# Swapping side chains on a minibinder for a universal stress protein

The target is a universal stress protein from Desulfosarcina.

Target sequence: MKIMVCFDNSPESITALREAAQLAKAFQGDVLVVTSVAGDQQYYPKLIEPYEENLKEAQDYMEKMGISCQIKIAYRDVDSNVGEGLAEFAKEENVDKIVVGIRNRSKLGKLFLGSKAQTLLLMAHCPVVGVKKDNSEAVAPS

Starting minibinder: MRLNFRLRYEGPPGKPMPKVEDFTAEDLLYMAQHILKRNGIKAAEKITAENVTIKAIGKDEDGINYLEFSVEIDEADQ

Computed backbone of the complex, before any changes:
């Protein structure tokens, strides 16, 4: 089983990374950690280095857990939808499952699913697991 | 003549924008050659890093990161 994680170092994507680790252990699977970046940035190495650093840290986490892990940057057209690019990349890589972080958005008292997550859920060729960040709070003193 | 370029870009959460001093001569030359070649400008094969100046690194009014740079070329090589 090949599990792709959509990763941008946000709190919800870190939760997605941890969920993928649990799934990979359960299924003896491999993990592919993917960051979407605008394609014109590939010609500016100084603007890519922070993404590579974050991906390396994610890979190190997986390797400490004993999980086989590859890391990749999925370059997309500058104005393209991030979710479309990720769905296409997942298909090209023949992934079996996608794990993606979700952040609830609110405008005027209404909740919205972000366009990345919405598009990915509609376009992916395989199951998509959405995860929210862990919102554990410290116990207030009484 | 001086050609001006602006790139809007995204960075990952929690990482600072680069500083002008972080760009090596190799970085400057590579990005300038790329943009000149993409625009069909002959000077791409003749410039050095000394022809490239970072003009600004910042956020616009929408909070989007930008990088502005200029490339000085001979008018005959455009």
């Amino acid at each position: 089983m090949k599990i792709m994680v959509c990763f941008d170092n946000s709190p919800e994507s870190i939760t997605a990374l941890r969920e993928a680790a649990q799934l990979a252990k359960a299924f003896q699977g491999d993990v592919l950690v993917v960051t979407s970046v605008a394609g014109d940035q590939q010609y500016y190495p100084k603007l890519i280095e922070p993404y590579e650093e974050n991906l390396k840290e994610a890979q190190d986490y997986m390797e400490k857990m004993g999980i086989s892990c590859q890391i990749k940057i999925a370059y997309r057209d500058v104005d393209s939808n991030v979710g479309e690019g990720l769905a296409e990349f997942a298909k090209e890589e023949n992934v079996d499952k996608i794990v993606v972080g979700i952040r609830n958005r609110s405008k005027l008292g209404k909740l919205f699913l972000g366009s990345k997550a919405q598009t990915l859920l509609l376009m992916a060729h395989c199951p998509v697991v959405g995860v929210k960040k862990d919102n554990s709070e410290a116990v207030a003193p009484s | 003549m001086r050609l001006n370029f602006r790139l809007r870009y995204e960075g990952p959460p929690g990482k600072p924008m680069p500083k002008v001093e972080d760009f090596t001569a190799e970085d400057l030359l590579y990005m300038a050659q790329h943009i000149l070649k993409r625009n069909g400008i002959k000077a791409a094969e003749k410039i050095t890093a000394e022809n490239v100046t970072i003009k600004a690194i910042g956020k616009d009014e929408d909070g989007i990161n930008y990088l502005e740079f200029s490339v000085e070329i001979d008018e005959a090589d455009q």

Every structure and change in binding described here is computed rather than measured.

## 1. Glu10→Met, Phe23→Glu, Tyr30→Ile

The backbone of binder Glu10 hydrogen-bonds to target Gln41 and Tyr51. Binder Phe23, also in a loop, lies against target Lys46, and Tyr30 in the binder's first helix covers target Tyr43 and Pro45.

Predicted affinity falls sharply. No reliable binding arrangement emerges, so the loss cannot be traced to one swap. The starting sequence remains the working design.

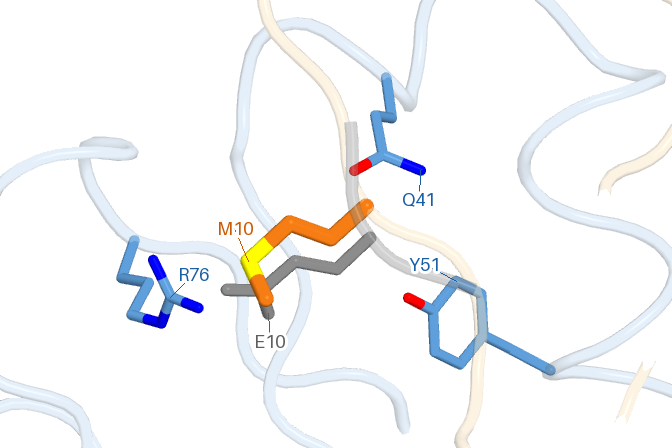
Glu10→Met, with the old side chain gray, the new one orange, and target Gln41, Tyr51 and Arg76 blue. In every panel, a dashed line is a polar contact in that particular model; some don't hold up in repeat predictions, and the text doesn't count them.

## 2. Pro12→Met

Pro12, in a binder loop, rests against target Pro50 and Tyr51.

The swap is expected to reduce affinity and is dropped. Methionine reaches the same partners, but the binder shifts: its Leu7 and Met31 leave target Tyr44, and its Phe23 moves there from target Lys46. The longer side chain may fit only by displacing other contacts.

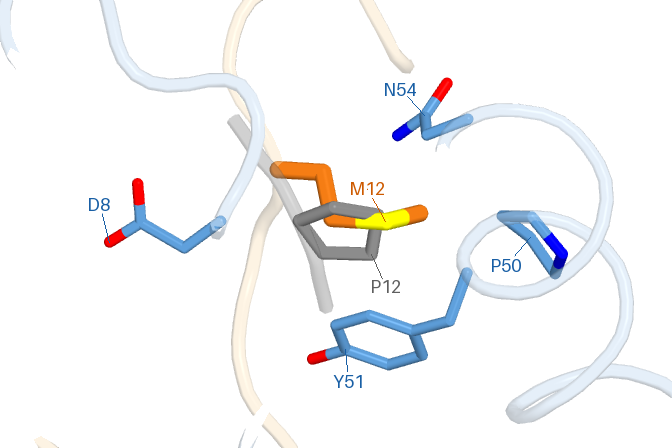
Pro12→Met beside target Asp8, Pro50, Tyr51 and Asn54.

## 3. Leu7→Val, Lys15→Ala, Asp27→Ser

Leu7, on the binder's first strand, touches target Tyr44. Binder loop residue Lys15 lies against target Pro50 and Asn54 and forms a salt bridge with Glu53, while Asp27 in the binder's helix pairs with target Lys46.

Predicted affinity decreases greatly, and the swaps are discarded. The binder cannot be placed with confidence, plausibly because two salt bridges disappear at once.

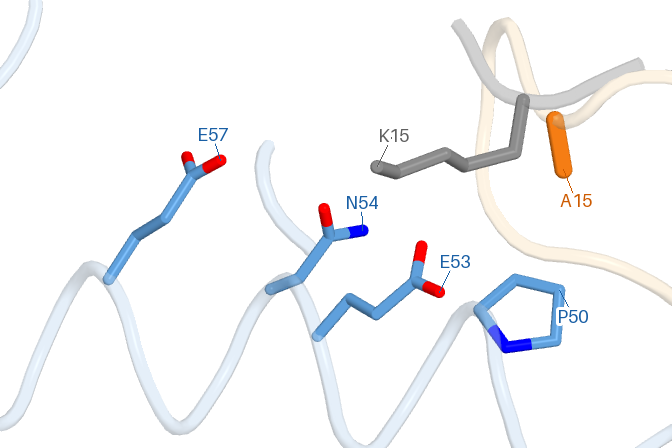
Lys15→Ala near target Pro50, Glu53, Asn54 and Glu57.

## 4. Lys15→Glu, Asp22→Pro, Leu67→Ile

Binder Lys15 pairs with target Glu53, and binder loop residue Asp22 holds target Lys46 through packing and a backbone hydrogen bond. Leu67, on the binder's third strand, only grazes target Tyr44 and Leu47.

Together the swaps are expected to reduce affinity severely, and none is kept. No convincing complex forms. Glutamate may be repelled by target Glu53, and proline may distort its loop.

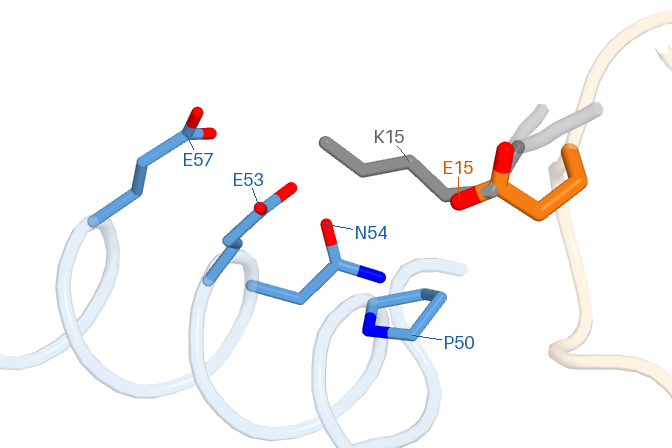
Lys15→Glu with target Pro50, Glu53, Asn54 and Glu57.

## 5. Lys15→Arg

Binder Lys15, which touches target Pro50 and Asn54 and pairs with Glu53, now changes alone.

Predicted affinity rises, making this the working design. Arginine keeps those contacts and adds a salt bridge to target Glu57 and a hydrogen bond to Asn54. Its broad, positively charged guanidinium group probably spans both glutamates, a helical turn apart, better than lysine's single amino group.

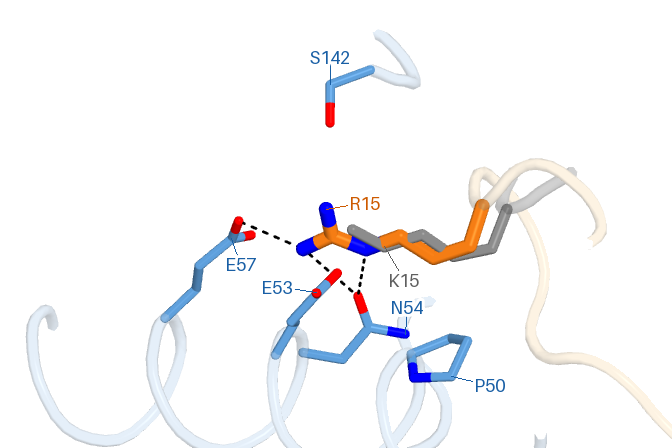
Lys15→Arg among target Pro50, Glu53, Asn54 and Glu57.

## 6. Tyr9→Leu, Ile35→Leu, Phe69→Leu

On the binder's strands, Tyr9 meets target Gln41 and Leu47, and Phe69 meets target Tyr44. Ile35, in the binder's helix, just brushes that same tyrosine.

Predicted affinity falls steeply, so the working design stands. The binder's placement becomes uncertain, perhaps because leucines cannot fill the space left by two aromatic rings.

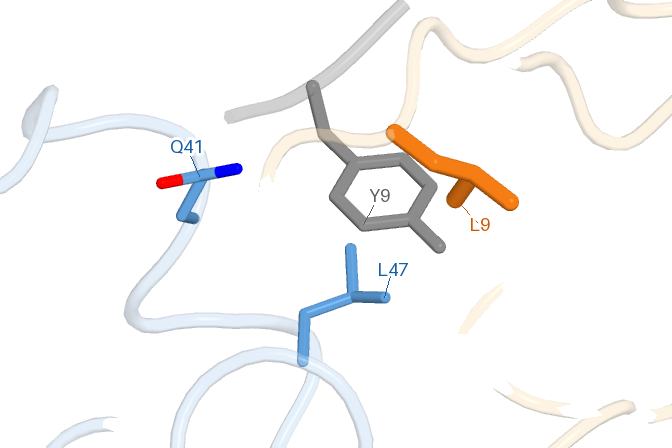
Tyr9→Leu next to target Gln41 and Leu47.

## 7. Tyr9→Gly, Gly11→Lys, Met31→Leu

Binder Tyr9 contacts target Gln41 and Leu47, and Gly11 in the following loop skims target Tyr51. Met31, in the binder's helix, leans on target Tyr44.

This design is expected to reduce affinity greatly and is set aside. It yields no dependable interface. Removing the ring may leave a gap, while lysine may restrict a loop that relies on glycine's flexibility.

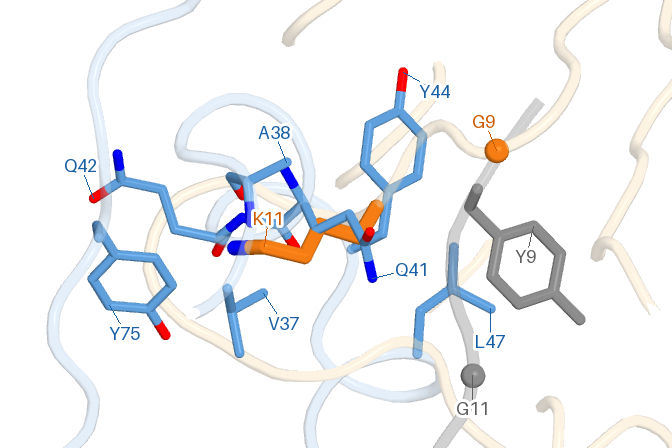
Tyr9→Gly and Gly11→Lys, overlaid on the earlier design's pose, near target Gln41, Tyr44 and Leu47.

## 8. Glu10→Lys, Asp22→Gln, His34→Gln

In the working design, binder Glu10 forms a salt bridge with target Arg76 alongside its backbone bonds. Binder Asp22 holds target Lys46, and His34 in the binder's helix touches target Tyr43.

A large decrease in predicted affinity rules these swaps out. The complex is not reliably modelled. Placing lysine opposite target Arg76 could turn attraction into repulsion, though that swap is not tested alone.

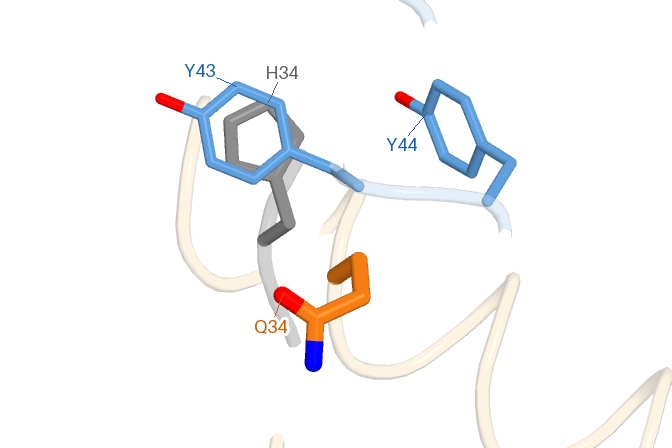
His34→Gln beside target Tyr43 and Tyr44.

## 9. Glu10→Leu, Gly14→Ala, Arg15→Ala

All three sit in one binder loop. Glu10 pairs with target Arg76, Gly14 has no consistent partner, and Arg15 bridges target Glu53 and Glu57.

Predicted affinity falls far below that of the working design, which is retained. No clear binding mode appears, possibly because the nonpolar replacements cannot form the loop's salt bridges.

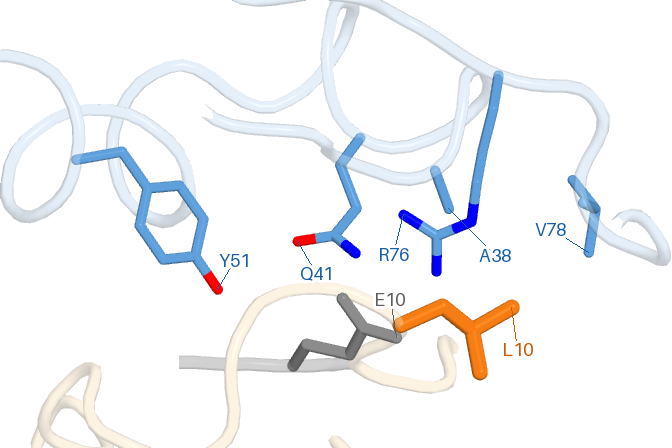
Glu10→Leu with target Gln41, Tyr51 and Arg76.

## 10. Leu7→Ile, Tyr9→Phe, Pro12→Ala

Binder Leu7 touches target Tyr44, binder Tyr9 meets target Gln41 and Leu47, and binder Pro12 rests on target Pro50 and Tyr51.

Predicted affinity increases, and all three swaps enter the working design. Each new residue keeps the old partners. The backbone bond to target Tyr51 passes from binder Glu10 to Gly11, and binder Pro13 gains one to target Asn54. The loop may settle more closely while hydrophobic packing is preserved, but no single swap can be credited.

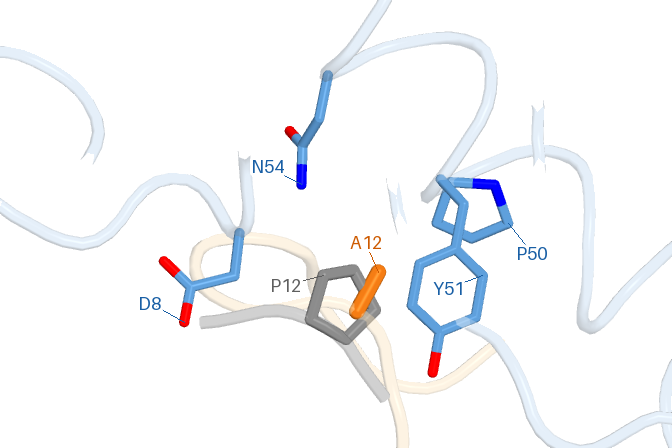
Pro12→Ala near target Asp8, Pro50, Tyr51 and Asn54.

## 11. Tyr30→Ile

Tyr30, in the binder's helix, covers target Tyr43 and Pro45.

Predicted affinity is essentially unchanged, and the working design keeps tyrosine. Isoleucine covers the same pair, with new packing between binder Asp27 and target Lys46 and between binder His34 and target Tyr44. The site seems to accept hydrophobic bulk with or without a ring.

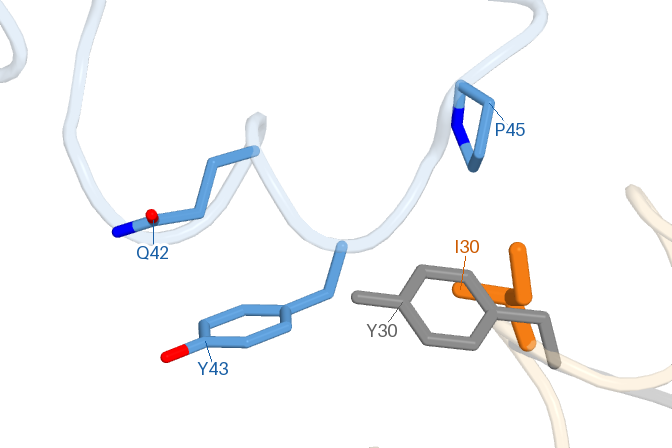
Tyr30→Ile alongside target Gln42, Tyr43 and Pro45.

## 12. Phe9→His, Gly14→Tyr, Ile35→Val

Binder Phe9 sits against target Gln41 and Leu47. Binder Gly14 and Ile35 make only glancing contact with target Asn9 and Tyr44, respectively.

The combination is expected to reduce affinity sharply and is not adopted. Its interface is too uncertain to read. Histidine may be too polar beside target Leu47, or tyrosine may strain the loop.

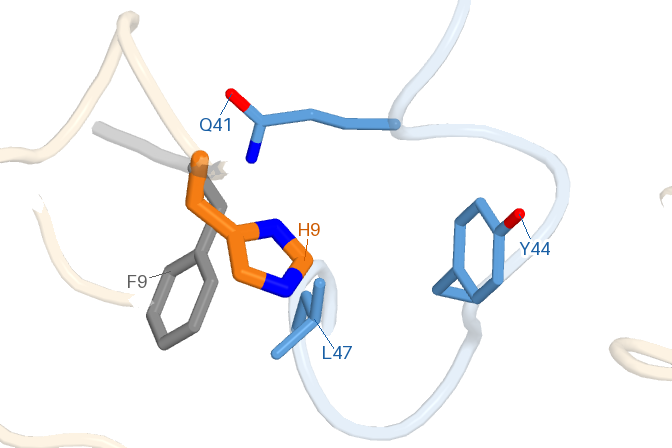
Phe9→His, superimposed on the earlier design's pose, with target Gln41, Tyr44 and Leu47.

## 13. Arg15→Trp, Pro18→Glu, His34→Ile

Binder Arg15 engages target Pro50, Glu53, Asn54 and Glu57. Further along that loop, Pro18 now touches target Leu47, while binder His34 meets target Tyr43.

Predicted affinity decreases steeply, leaving the working design as it is. The binder finds no well-defined position. Tryptophan cannot replace arginine's salt bridges, which probably contributes.

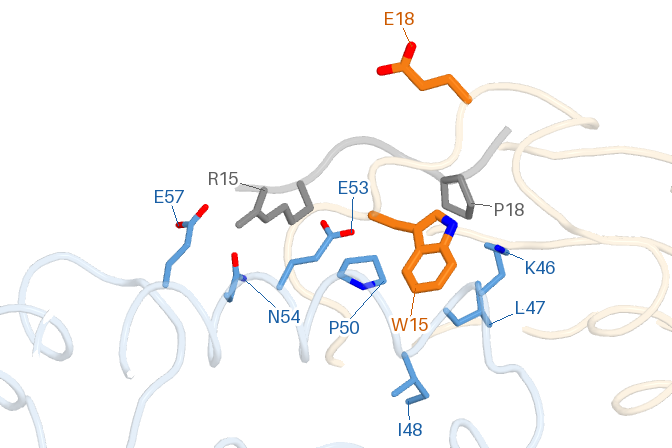
Arg15→Trp and Pro18→Glu, overlaid on the earlier design's pose, near target Lys46, Leu47, Glu53 and Glu57.

## 14. His34→Tyr

His34, in the binder's helix, lies against target Tyr43.

Predicted affinity falls, so histidine stays. Tyrosine reaches both target Tyr43 and Tyr44, and the contacts do not explain the loss. Touching more of the target does not guarantee a better prediction.

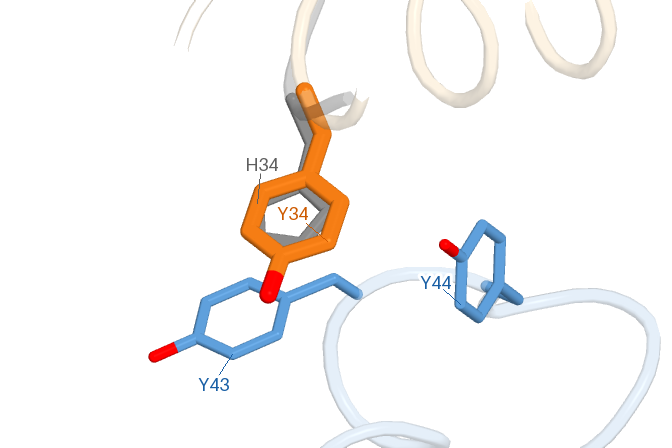
His34→Tyr next to target Tyr43 and Tyr44.

## 15. Pro13→Leu, Tyr30→Ile, His34→Tyr

Binder loop residue Pro13 makes backbone hydrogen bonds to target Asn9 and Asn54. Binder Tyr30 covers target Tyr43 and Pro45, and binder His34 also touches that tyrosine.

These swaps are expected to enhance affinity, and all join the working design. Binder Leu13 keeps the backbone bonds and adds packing against target Asn9 and Ser10. Binder Ile30 retains its partners, while Tyr34 spans target Asp40, Tyr43 and Tyr44.

Alone, Tyr30→Ile is neutral and His34→Tyr unfavorable, so leucine's added packing is a plausible source of the gain. The swaps may also depend on one another.

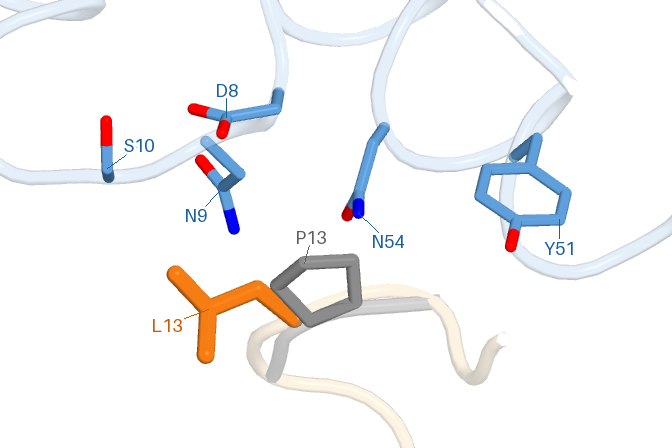
Pro13→Leu among target Asn9, Ser10, Tyr51 and Asn54.

## 16. Arg38→Gln

Arg38, in the binder's helix, scarcely reaches target Asp40.

Predicted affinity falls sharply, and arginine is retained. Glutamine instead grazes target Asp77, and binder Pro18 loses its contact with target Lys46. These small changes hardly explain the result, although arginine may supply longer-range attraction to the aspartates.

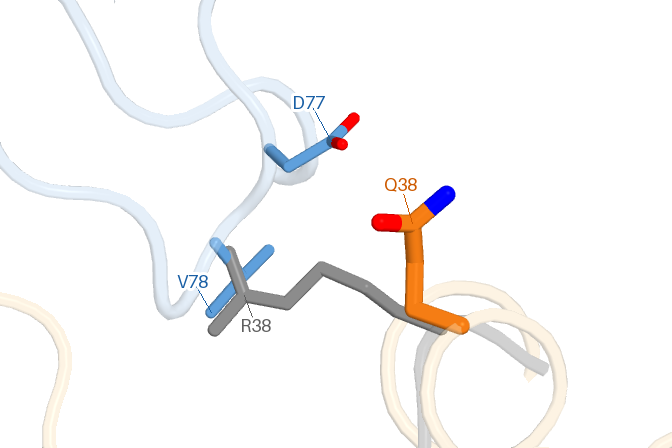
Arg38→Gln, with the old binder overlaid on the new pose, near target Asp77 and Val78.

## 17. Val20→Pro

Val20 lies in a binder loop and makes no lasting contact with the target.

The swap is expected to reduce affinity greatly and is dropped. Proline has no steady partner either, but binder Pro18 moves from target Lys46 to Leu47, and binder Asp22 loses its packing against target Lys46. Proline's constrained backbone may reshape the loop that positions these neighbors.

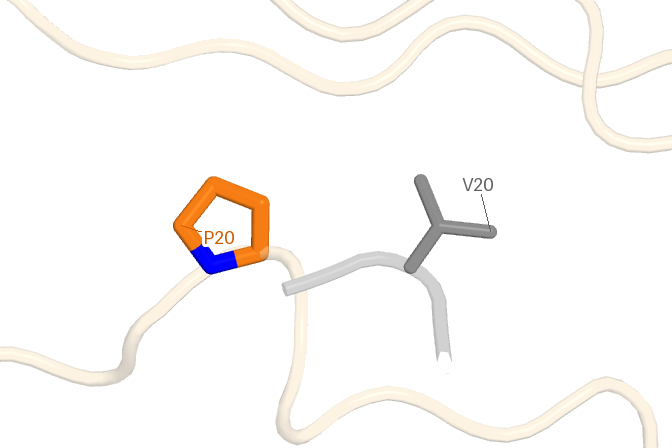
Val20→Pro, with the old binder overlaid on the new pose and no target residue close enough to draw.

## 18. Ile7→Val, Arg15→Ile, Asp22→Met

Binder Ile7 touches target Tyr44, binder Arg15 bridges target Glu53 and Glu57, and binder Asp22 holds target Lys46.

Predicted affinity decreases greatly, and the swaps are discarded. No trustworthy complex emerges. Losing arginine's salt bridges is a likely factor, though its share cannot be separated from the other changes.

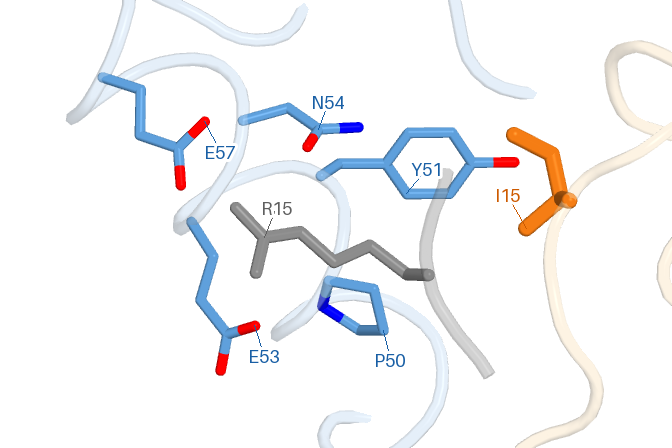
Arg15→Ile, superimposed on the earlier design's pose, with target Pro50, Glu53, Asn54 and Glu57.

## What the target wants from a binder

Design 15 is the best overall, with a confidently modelled interface and predicted affinity far above the start. It carries Leu7→Ile, Tyr9→Phe, Pro12→Ala, Pro13→Leu, Lys15→Arg, Tyr30→Ile and His34→Tyr.

Final sequence: MRLNFRIRFEGALGRPMPKVEDFTAEDLLIMAQYILKRNGIKAAEKITAENVTIKAIGKDEDGINYLEFSVEIDEADQ

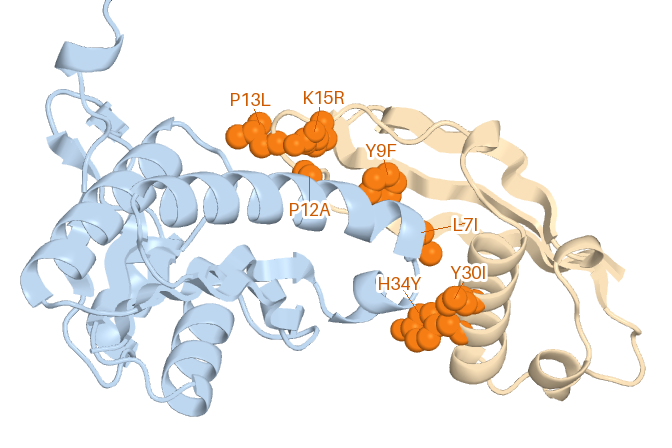
The whole final complex, with the target pale blue, the binder pale orange, and side chains that differ from the start as orange spheres.

The predictions favor hydrophobic and aromatic cover for the target's stretch from Asp40 to Leu47. Binder Ile7, Met31 and Phe69 gather around target Tyr44, and binder Phe9 lays a ring against target Gln41 and Leu47. Binder position 30 accepts isoleucine or tyrosine, whereas tyrosine at 34 is favored only in combination.

Around this patch, they favor complementary charges. The clearest case is binder Arg15 facing target Glu53 and Glu57. Binder Glu10 also pairs with target Arg76, and binder Asp27 with target Lys46, which binder Pro18, Asp22 and Phe23 surround. The favored loop combines a small Ala12 with a larger Leu13, while its backbone bonds to target Asn9, Gln41, Tyr51 and Asn54.

Single swaps argue against methionine at binder position 12, proline at 20 and glutamine at 38, even though the latter two positions have little direct contact with the target. Combined swaps suggest, less directly, avoiding the loss of salt bridges, a nonaromatic or histidine residue at position 9, and replacement of the binder's loop glycines at 11 and 14.